# Side-chain substitutions in a nanobody designed against a Vitiosangium polyketide cyclase

The target was a polyketide cyclase from Vitiosangium sp., and the sequence used may represent one domain of the protein.

Target sequence: MSFQTCPTDIFEASAEHIWELLTTPRLYEEWVDARLLNGPERPLVAGDRLILGAGPGHRLKVVFDVLRLVPKEEVVLDVRLPFGVANHEVLRITPLGPRRCRVTYN

The binder was a nanobody (VHH) of 118 residues.

Starting sequence: QVKLEESGGGLVQAGGSLRLSCAASGRTDGIDLNGWFRQTPGKERELVAAIIWSSGSGHYADSVKGRFTISRDNAKSTVYLQMNSLKPEDTAVYYCAAGPNWFKWDYWGPGTQVTVSS

In silico complex, binder last:
């Protein structure tokens, strides 16, 4: 059994581009299999709330509360999943080059 | 690369019990979430129970809470749904599903029919 204690991904995209994708809900359907059910389509600010539909028919509601944004570096969320499951997520973006970055979370 | 296969469905009288099994074969190293969905004709699938592998915690829809129990046998790569105090409205095809998270339910079994007669 292999354990991954700190999930991370390397993207062939700038930190600026990844930041735009993470913080602009209007773009989510382009890269996340989810539907924005409620929330701003404009770039996020701290205090925003989003409701996404996930799973079959996008019927599983996931609620995101945006707690903190550090431009191009960090997104902090509280996430409420189906059945009352709750997570606190910290996503960090680290540039690796002009068209390459790493995203780490929890 | 994961195959899921349900068993244990059938016909049961109201008030009775059934235990569904979902055997997983293949590589499971990307899976952290199993769930049981059910579907009646003309309706969309609904999630009735889920288990998170990393925590071992089981979660339930209100309609089945207290009657259904989800569990996992890590050694056998099998997830179970114990269904007690069955009601006619529990009649459905039950599907086992699995994936890495709540957004990505990549693997599905073919389903098993549960029929609860009054």
């Amino acid at each position: 059994m292999s354990f991954q204690t700190c999930p991370t991904d390397i993207f062939e995209a700038s930190a600026e581009h990844i930041w735009e994708l993470l913080t602009t809900p209007r773009l989510y359907e382009e890269w996340v299999d989810a539907r924005l059910l409620n929330g701003p389509e404009r770039p996020l600010v701290a205090g925003d709330r989003l409701i996404l539909g996930a799973g079959p028919g996008h019927r599983l509601k996931v609620v995101f509360d945006v707690l903190r944004l550090v431009p191009k570096e960090e997104v902090v969320l509280d996430v409420r999943l189906p059945f009352g499951v709750a997570n606190h997520e910290v996503l960090r973006i680290t540039p690796l080059g002009p068209r390459r970055c790493r995203v780490t979370y929890n | 690369q994961v195959k899921l296969e349900e068993s244990g469905g059938g016909l049961v009288q109201a008030g009775g019990s059934l235990r569904l099994s979902c055997a997983a074969s293949g590589r499971t190293d990307g899976i952290d979430l199993n769930g049981w969905f059910r579907q009646t004709p003309g309706k969309e699938r609904e999630l009735v129970a889920a288990i998170i592998w990393s925590s071992g915690s089981g979660h339930y829809a209100d309609s089945v809470k207290g009657r259904f129990t989800i569990s996992r046998d890590n050694a056998k790569s099998t997830v179970y749904l114990q269904m007690n105090s069955l009601k006619p409205e529990d009649t459905a095809v039950y599907y086992c599903a699995a994936g890495p998270n709540w957004f990505k339910w990549d693997y599905w079994g073919p389903g098993t029919q549960v029929t609860v007669s009054s």

Residues are numbered sequentially along each chain, not by an antibody convention. The site on the target was largely hydrophobic, with L52, A54, L60, V62, F64, L81, P82 and V85 in strands and V32, D33, A34, G55, P56, G57, R59 and F83 in loops. The starting nanobody met it with CDR3, CDR2 and several framework residues, including E44, which formed a salt bridge with the target's R59.

All structures and binding effects described here were computed, and none was measured. Each trial made one substitution in the incumbent, the best design up to that point, and was compared with it.

## The aromatic residues of CDR3

Trial 1 changed F to V at position 103 and gave a large predicted loss. In the starting design, this phenylalanine lay against a patch formed by the target's A34, L52, A54, V62 and F64. The valine variant could not be placed reliably on the target. Valine is hydrophobic but much shorter, and it probably could not span the same patch.

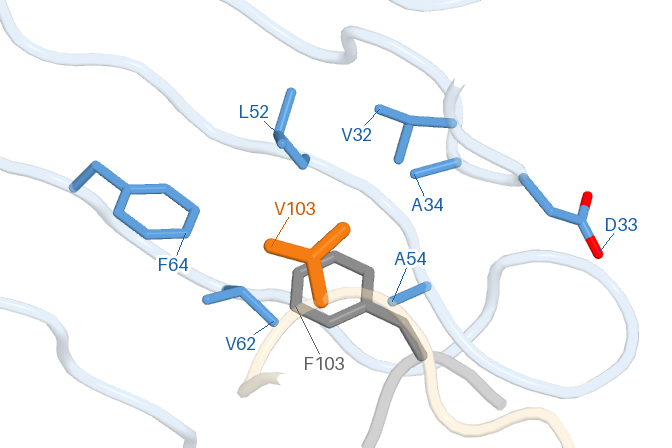
F to V at binder position 103 beside target V32, D33, A34, L52, A54, V62 and F64, with the old side chain in gray, the new one in orange and target residues in blue. Each close-up shows one of several predicted models, with close polar atoms joined by dashes; some don't hold up in repeat predictions, and the text doesn't count them.

In trial 2, F to I at position 103 was far inferior by the score. No dependable complex emerged, so there were no new contacts to examine. Isoleucine has one more carbon than valine but still lacks the broad face of a ring, which this design may have needed to settle on the site.

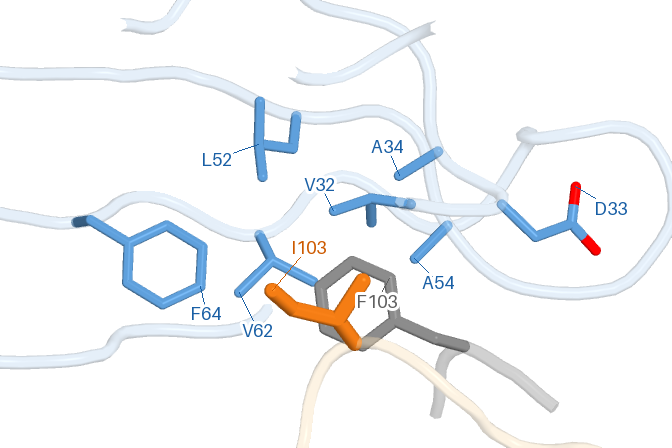
F to I at binder position 103, with target V32, D33, A34, L52, A54, V62 and F64.

Trial 3, F to L at position 103, also produced a large predicted loss, and the binding orientation was again uncertain. Leucine branches at the same carbon as phenylalanine, yet that resemblance was not enough in the starting background.

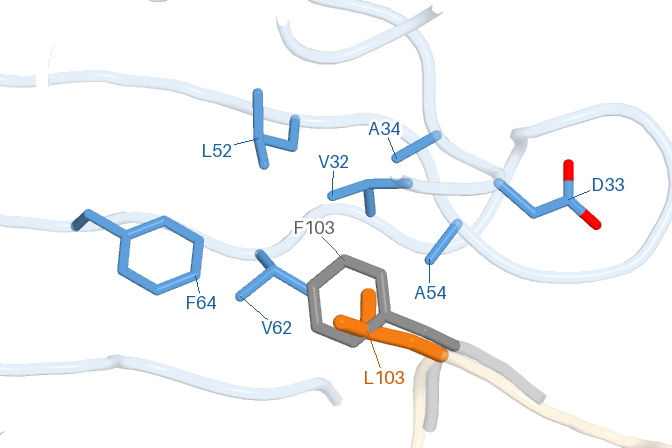
F to L at binder position 103, overlaid on the earlier design's pose, with target V32, D33, A34, L52, A54, V62 and F64.

A large predicted loss followed W to A at position 102 in trial 4. The tryptophan had rested on the target's L81 and P82, and without it the model found no convincing arrangement. Proline rings stack well on aromatic faces, and a methyl group presumably offered too little surface in place of the indole. The starting design remained the incumbent.

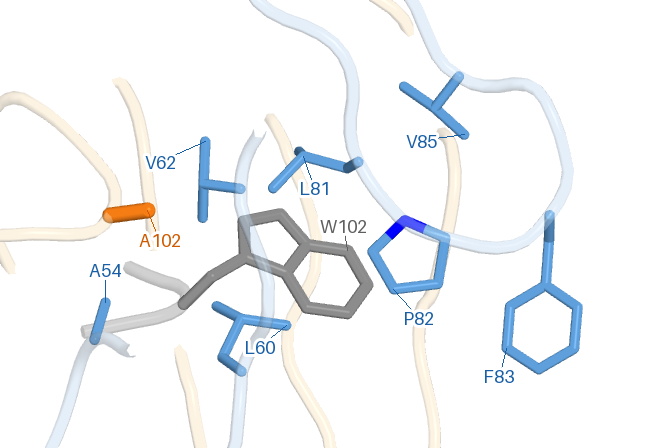
W to A at binder position 102, with target A54, L60, V62, L81, P82, F83 and V85.

## CDR3 at the target's N terminus and L60

Trial 5 substituted N to D at position 101 and gave a clear predicted gain. The asparagine had made no consistent contact with the target, whereas the aspartate formed a hydrogen bond to the backbone of the target's F3. The two side chains are nearly the same size, but a carboxylate is a stronger acceptor for a backbone NH. This may have added an attachment point beside the hydrophobic site. The variant became the incumbent, and D101 was carried forward.

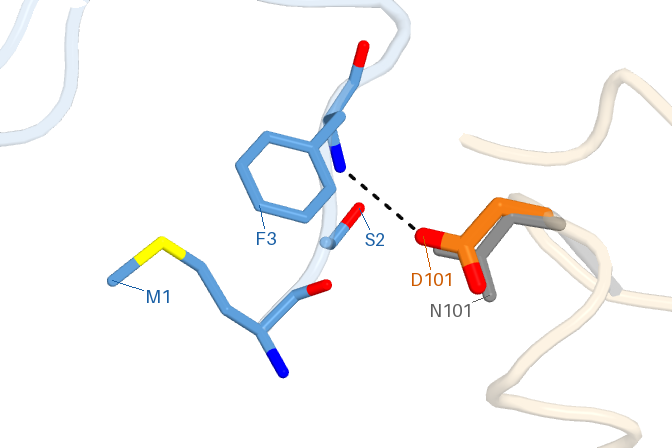
N to D at binder position 101, with target M1, S2 and F3.

In trial 6, P to G at position 100 was plainly inferior by the score. The incumbent's proline packed against the target's Q4, while glycine only grazed the target's F3. The substitution removed a contact surface and also replaced the most constrained residue with the most flexible, so either lost packing or a looser CDR3 could account for the result.

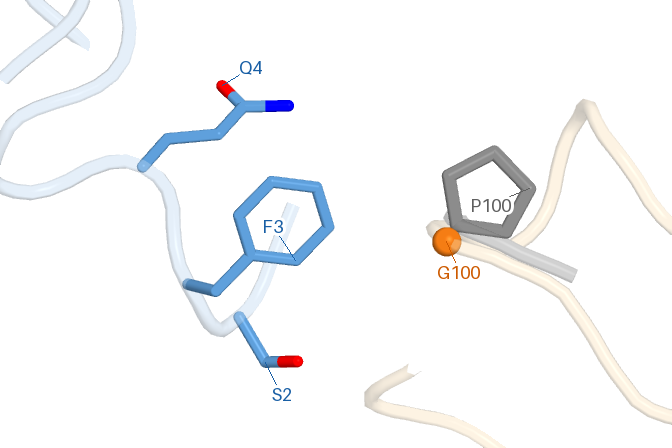
P to G at binder position 100, with target S2, F3 and Q4.

Trial 7, W to I at position 105, brought a large predicted loss. The tryptophan had covered the target's L60, and the isoleucine variant had no well-defined position on the target. Hydrophobic character alone was evidently insufficient. The indole may have been needed to reach L60 or to support the shape of CDR3.

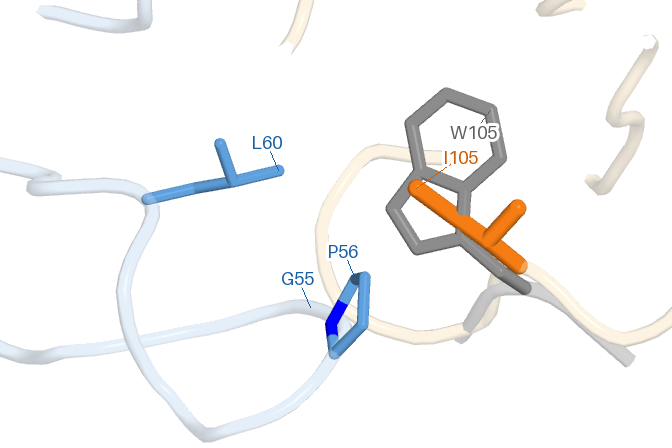
W to I at binder position 105, with target G55, P56 and L60.

## CDR3 positions 103 and 101

F to P at position 103, in trial 8, was far inferior by the score. The phenylalanine's packing on the target's A34, L52, A54, V62 and F64 gave way to an unresolved binding mode. Proline has little reach, lacks a backbone NH and restricts the chain, any of which could have disturbed the loop.

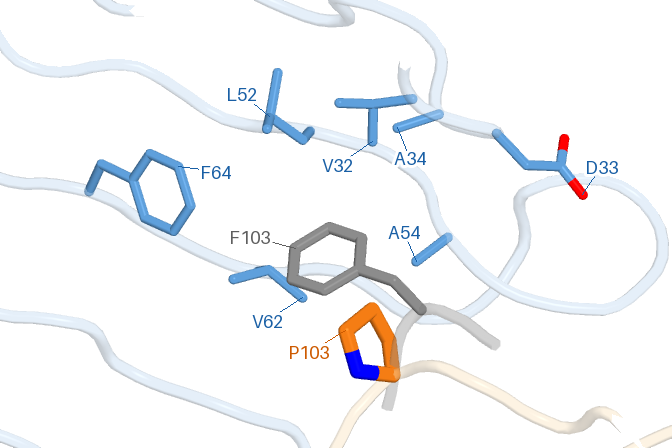
F to P at binder position 103, overlaid on the earlier design's pose, with target V32, D33, A34, L52, A54, V62 and F64.

Trial 9 repeated F to L at position 103, now alongside D101, and the score was essentially unchanged. Of the ring's former partners, leucine kept only the target's V62, but its backbone formed a hydrogen bond with the backbone of the target's D33. The binder's framework also made new contacts, F37 with target L60 and R45 with target P56, which may have offset the lost packing.

This design differed from that of trial 3 only at position 101, suggesting that the aspartate made the complex less dependent on the ring. The incumbent kept F103.

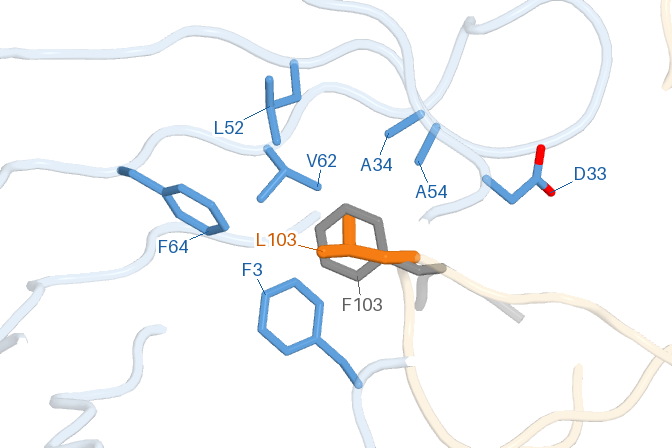
F to L at binder position 103, with target F3, D33, A34, L52, A54, V62 and F64.

Trial 10 likewise repeated F to I at position 103 and came out about level with the incumbent. Isoleucine packed only on the target's A54, while the binder's F37, E44 and R45 gained contacts with the target's L60, G57 and P56, respectively. As with leucine, the framework appeared to compensate, and a substitution that had been costly with N101 was tolerated with D101. It offered no advantage and was not retained.

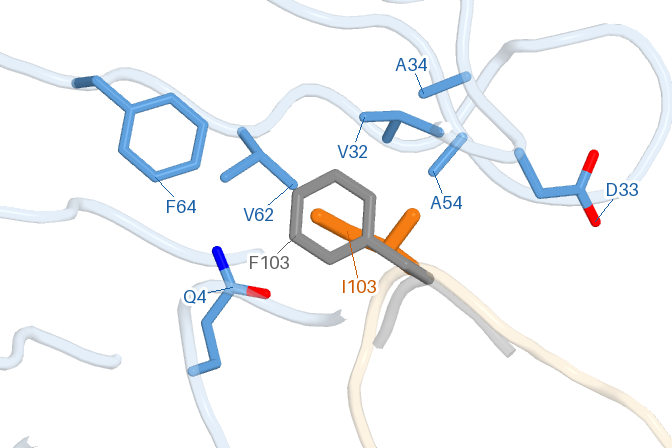
F to I at binder position 103, with target Q4, V32, D33, A34, A54, V62 and F64.

In trial 11, F to E at position 103 caused a large predicted loss. No trustworthy complex was obtained. The target residues that had held the ring were all nonpolar, so a carboxylate there would probably have had to shed water without finding a compensating partner.

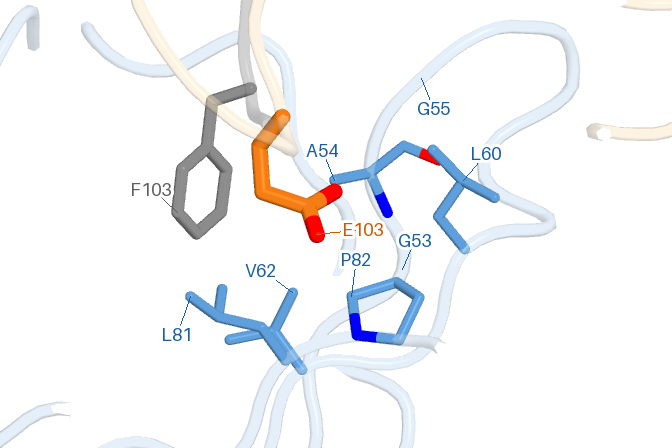
F to E at binder position 103, overlaid on the earlier design's pose, with target G53, A54, G55, L60, V62, L81 and P82.

Trial 12, D to L at position 101, was far inferior by the score. Leucine's side chain could not replace the aspartate's hydrogen bond to the backbone of the target's F3, and the model no longer docked the nanobody with confidence. Since asparagine had supported a complex without a steady contact, the missing bond was probably only part of the cost. A nonpolar group may itself have been unsuitable here.

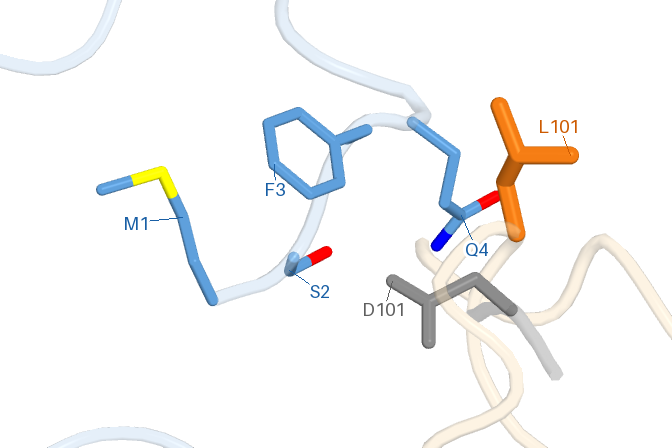
D to L at binder position 101, overlaid on the earlier design's pose, with target M1, S2, F3 and Q4.

## The CDR2 and CDR3 sides of the interface

Trial 13 changed A to V at position 50, in CDR2, and gave a large predicted gain. In the incumbent, the alanine made only marginal contact with the target's F83, whereas valine packed against it. The binder's R45 also gained a contact with the target's P56. The two added methyl groups probably filled space beside F83, which the binder's L47, H59 and A61 also contacted. This variant, carrying V50 and D101, became the incumbent.

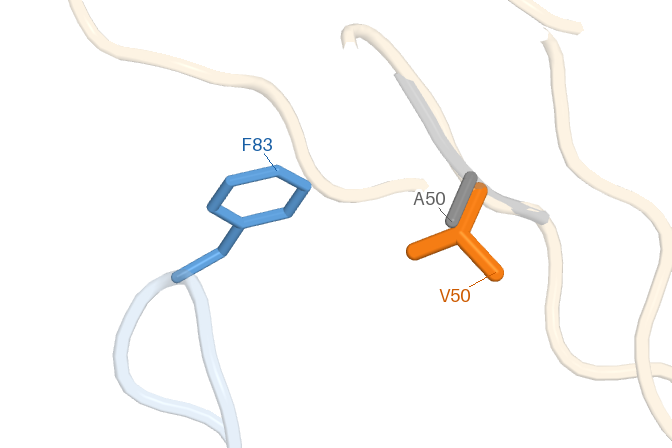
A to V at binder position 50, with target F83.

A large predicted loss came from F to S at position 103 in trial 14. In the new incumbent, the ring reached the target's V32 as well as A34, L52, A54, V62 and F64. The serine variant could not be positioned with any certainty. A small polar side chain would leave most of this patch uncovered, and V50 and D101 together did not make up for it.

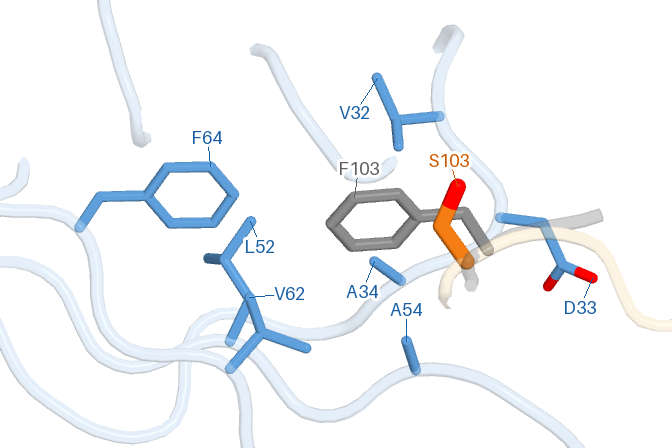
F to S at binder position 103, with target V32, D33, A34, L52, A54, V62 and F64.

In trial 15, H to Y at position 59 was clearly inferior by the score. Both side chains packed on the target's F83 and V85, so the local contacts did not explain the difference. The contact between binder R45 and target P56 disappeared, which may mean that the larger ring shifted the nanobody slightly.

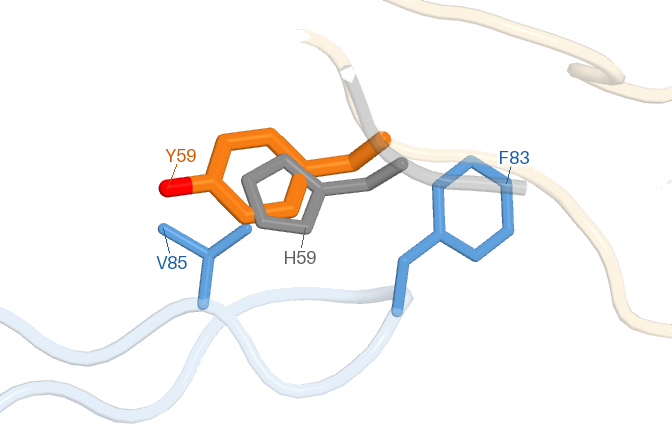
H to Y at binder position 59, with target F83 and V85.

Trial 16, F to W at position 103, gave a large predicted loss. Tryptophan still met the target's A34, L52, A54, V62 and F64, but it missed V32, and the binder's R45 lost its hold on the target's P56. These changes seemed modest for so large an effect. The bulkier indole may have fitted the patch poorly and altered how the framework sat, so aromatic character alone did not suffice.

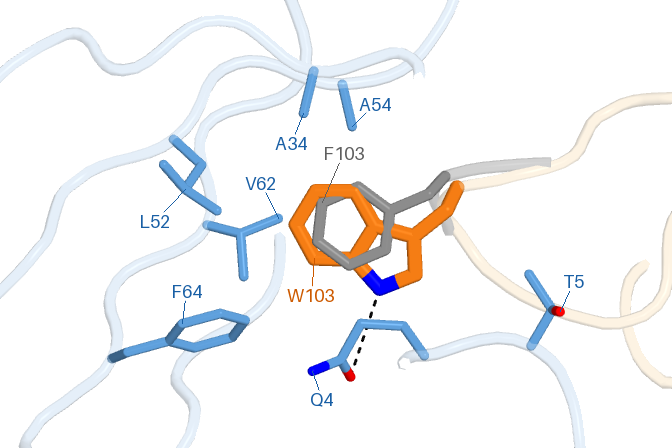
F to W at binder position 103, with target Q4, T5, A34, L52, A54, V62 and F64.

F to K at position 103, in trial 17, was far inferior by the score. The model gave no reliable replacement for the ring's packing. Lysine has a long aliphatic stem, but its charged tip was probably as poorly suited to the nonpolar patch as the opposite charge of glutamate, even with the target's D33 nearby.

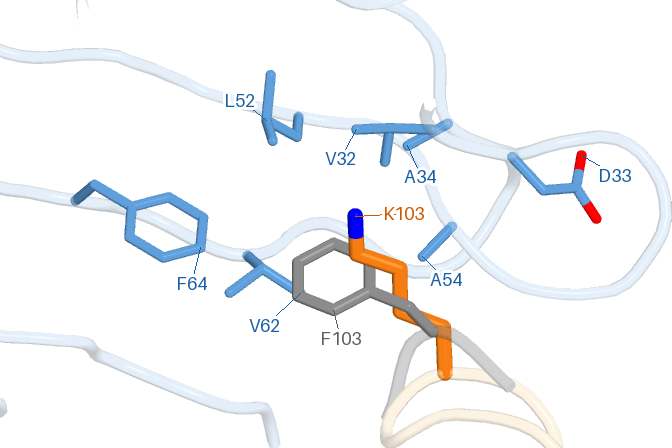
F to K at binder position 103, with target V32, D33, A34, L52, A54, V62 and F64.

Trial 18 substituted I to Y at binder position 52 and produced a plain predicted loss. The incumbent's isoleucine touched the target's V85 only lightly. Tyrosine extended toward the target's L81, V85 and N87 but merely brushed each, so its extra bulk apparently bought no close packing.

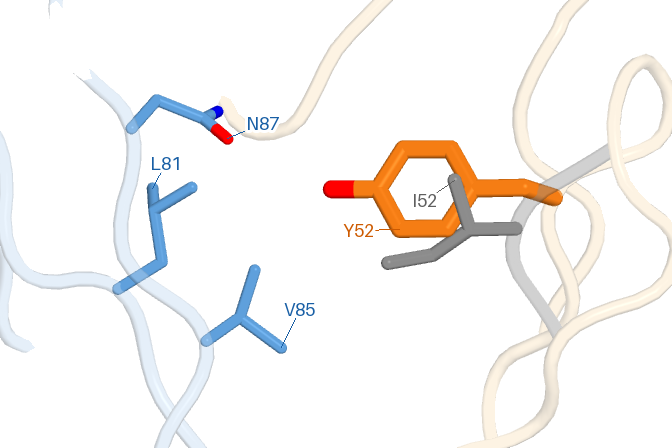
I to Y at binder position 52, with target L81, V85 and N87.

In trial 19, I to A at binder position 52 was also clearly inferior by the score. The light contact with the target's V85 was lost, and alanine made no steady contact of its own. With both a larger and a smaller residue disfavored, isoleucine may have had the appropriate size for this edge of the site, or it may have helped to shape CDR2.

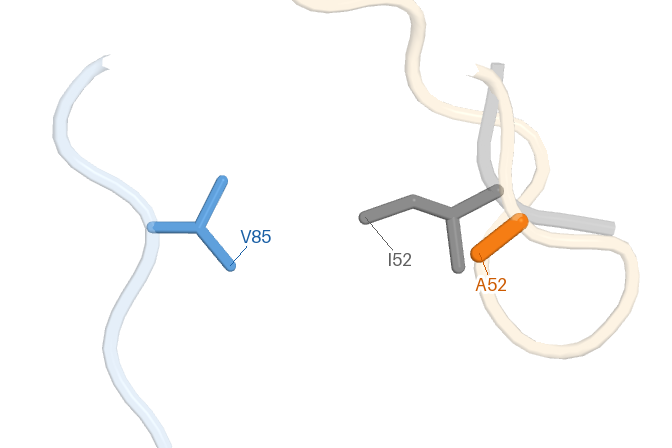
I to A at binder position 52, with target V85.

## The assembled interface

The best design overall was that of trial 13, which combined N to D at position 101 with A to V at position 50. It was far superior to the start by the score, and its interface was modelled with confidence.

Final sequence: QVKLEESGGGLVQAGGSLRLSCAASGRTDGIDLNGWFRQTPGKERELVAVIIWSSGSGHYADSVKGRFTISRDNAKSTVYLQMNSLKPEDTAVYYCAAGPDWFKWDYWGPGTQVTVSS

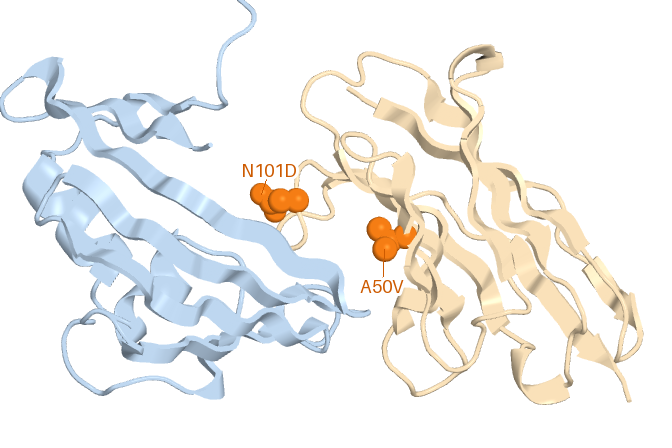
The whole final complex, with the target in pale blue, the binder in pale orange and the side chains that differ from the start as orange spheres.

The predictions favored a binder that covered the hydrophobic site with three aromatic CDR3 residues: W102 on the target's L81 and P82, W105 on its L60, and F103 on its V32, A34, L52, A54, V62 and F64. Shrinking either tryptophan was very costly. Nothing surpassed phenylalanine at position 103, although leucine and isoleucine matched it when tested with D101. Charged residues, serine, proline and tryptophan were strongly disfavored there, as was valine in the starting background.

Beside these rings, the predictions favored proline over glycine at binder position 100 and aspartate over asparagine or leucine at 101. The aspartate's hydrogen bond to the target's F3 was a plausible reason, though it was not among the main contacts of the final model.

Around the target's F83 and V85, close fit appeared to matter more than bulk. The preferred binder residues were valine at 50, isoleucine at 52 and histidine at 59, while tyrosine at 52 or 59 and alanine at 52 gave predicted losses. The binder's framework completed the interface, with L47 on target L60 and F83, A61 on target F83, E44 on target G57 and R59, and F37, R45 and W108 on target P56. Those framework positions were never substituted, so their preferences remained untested.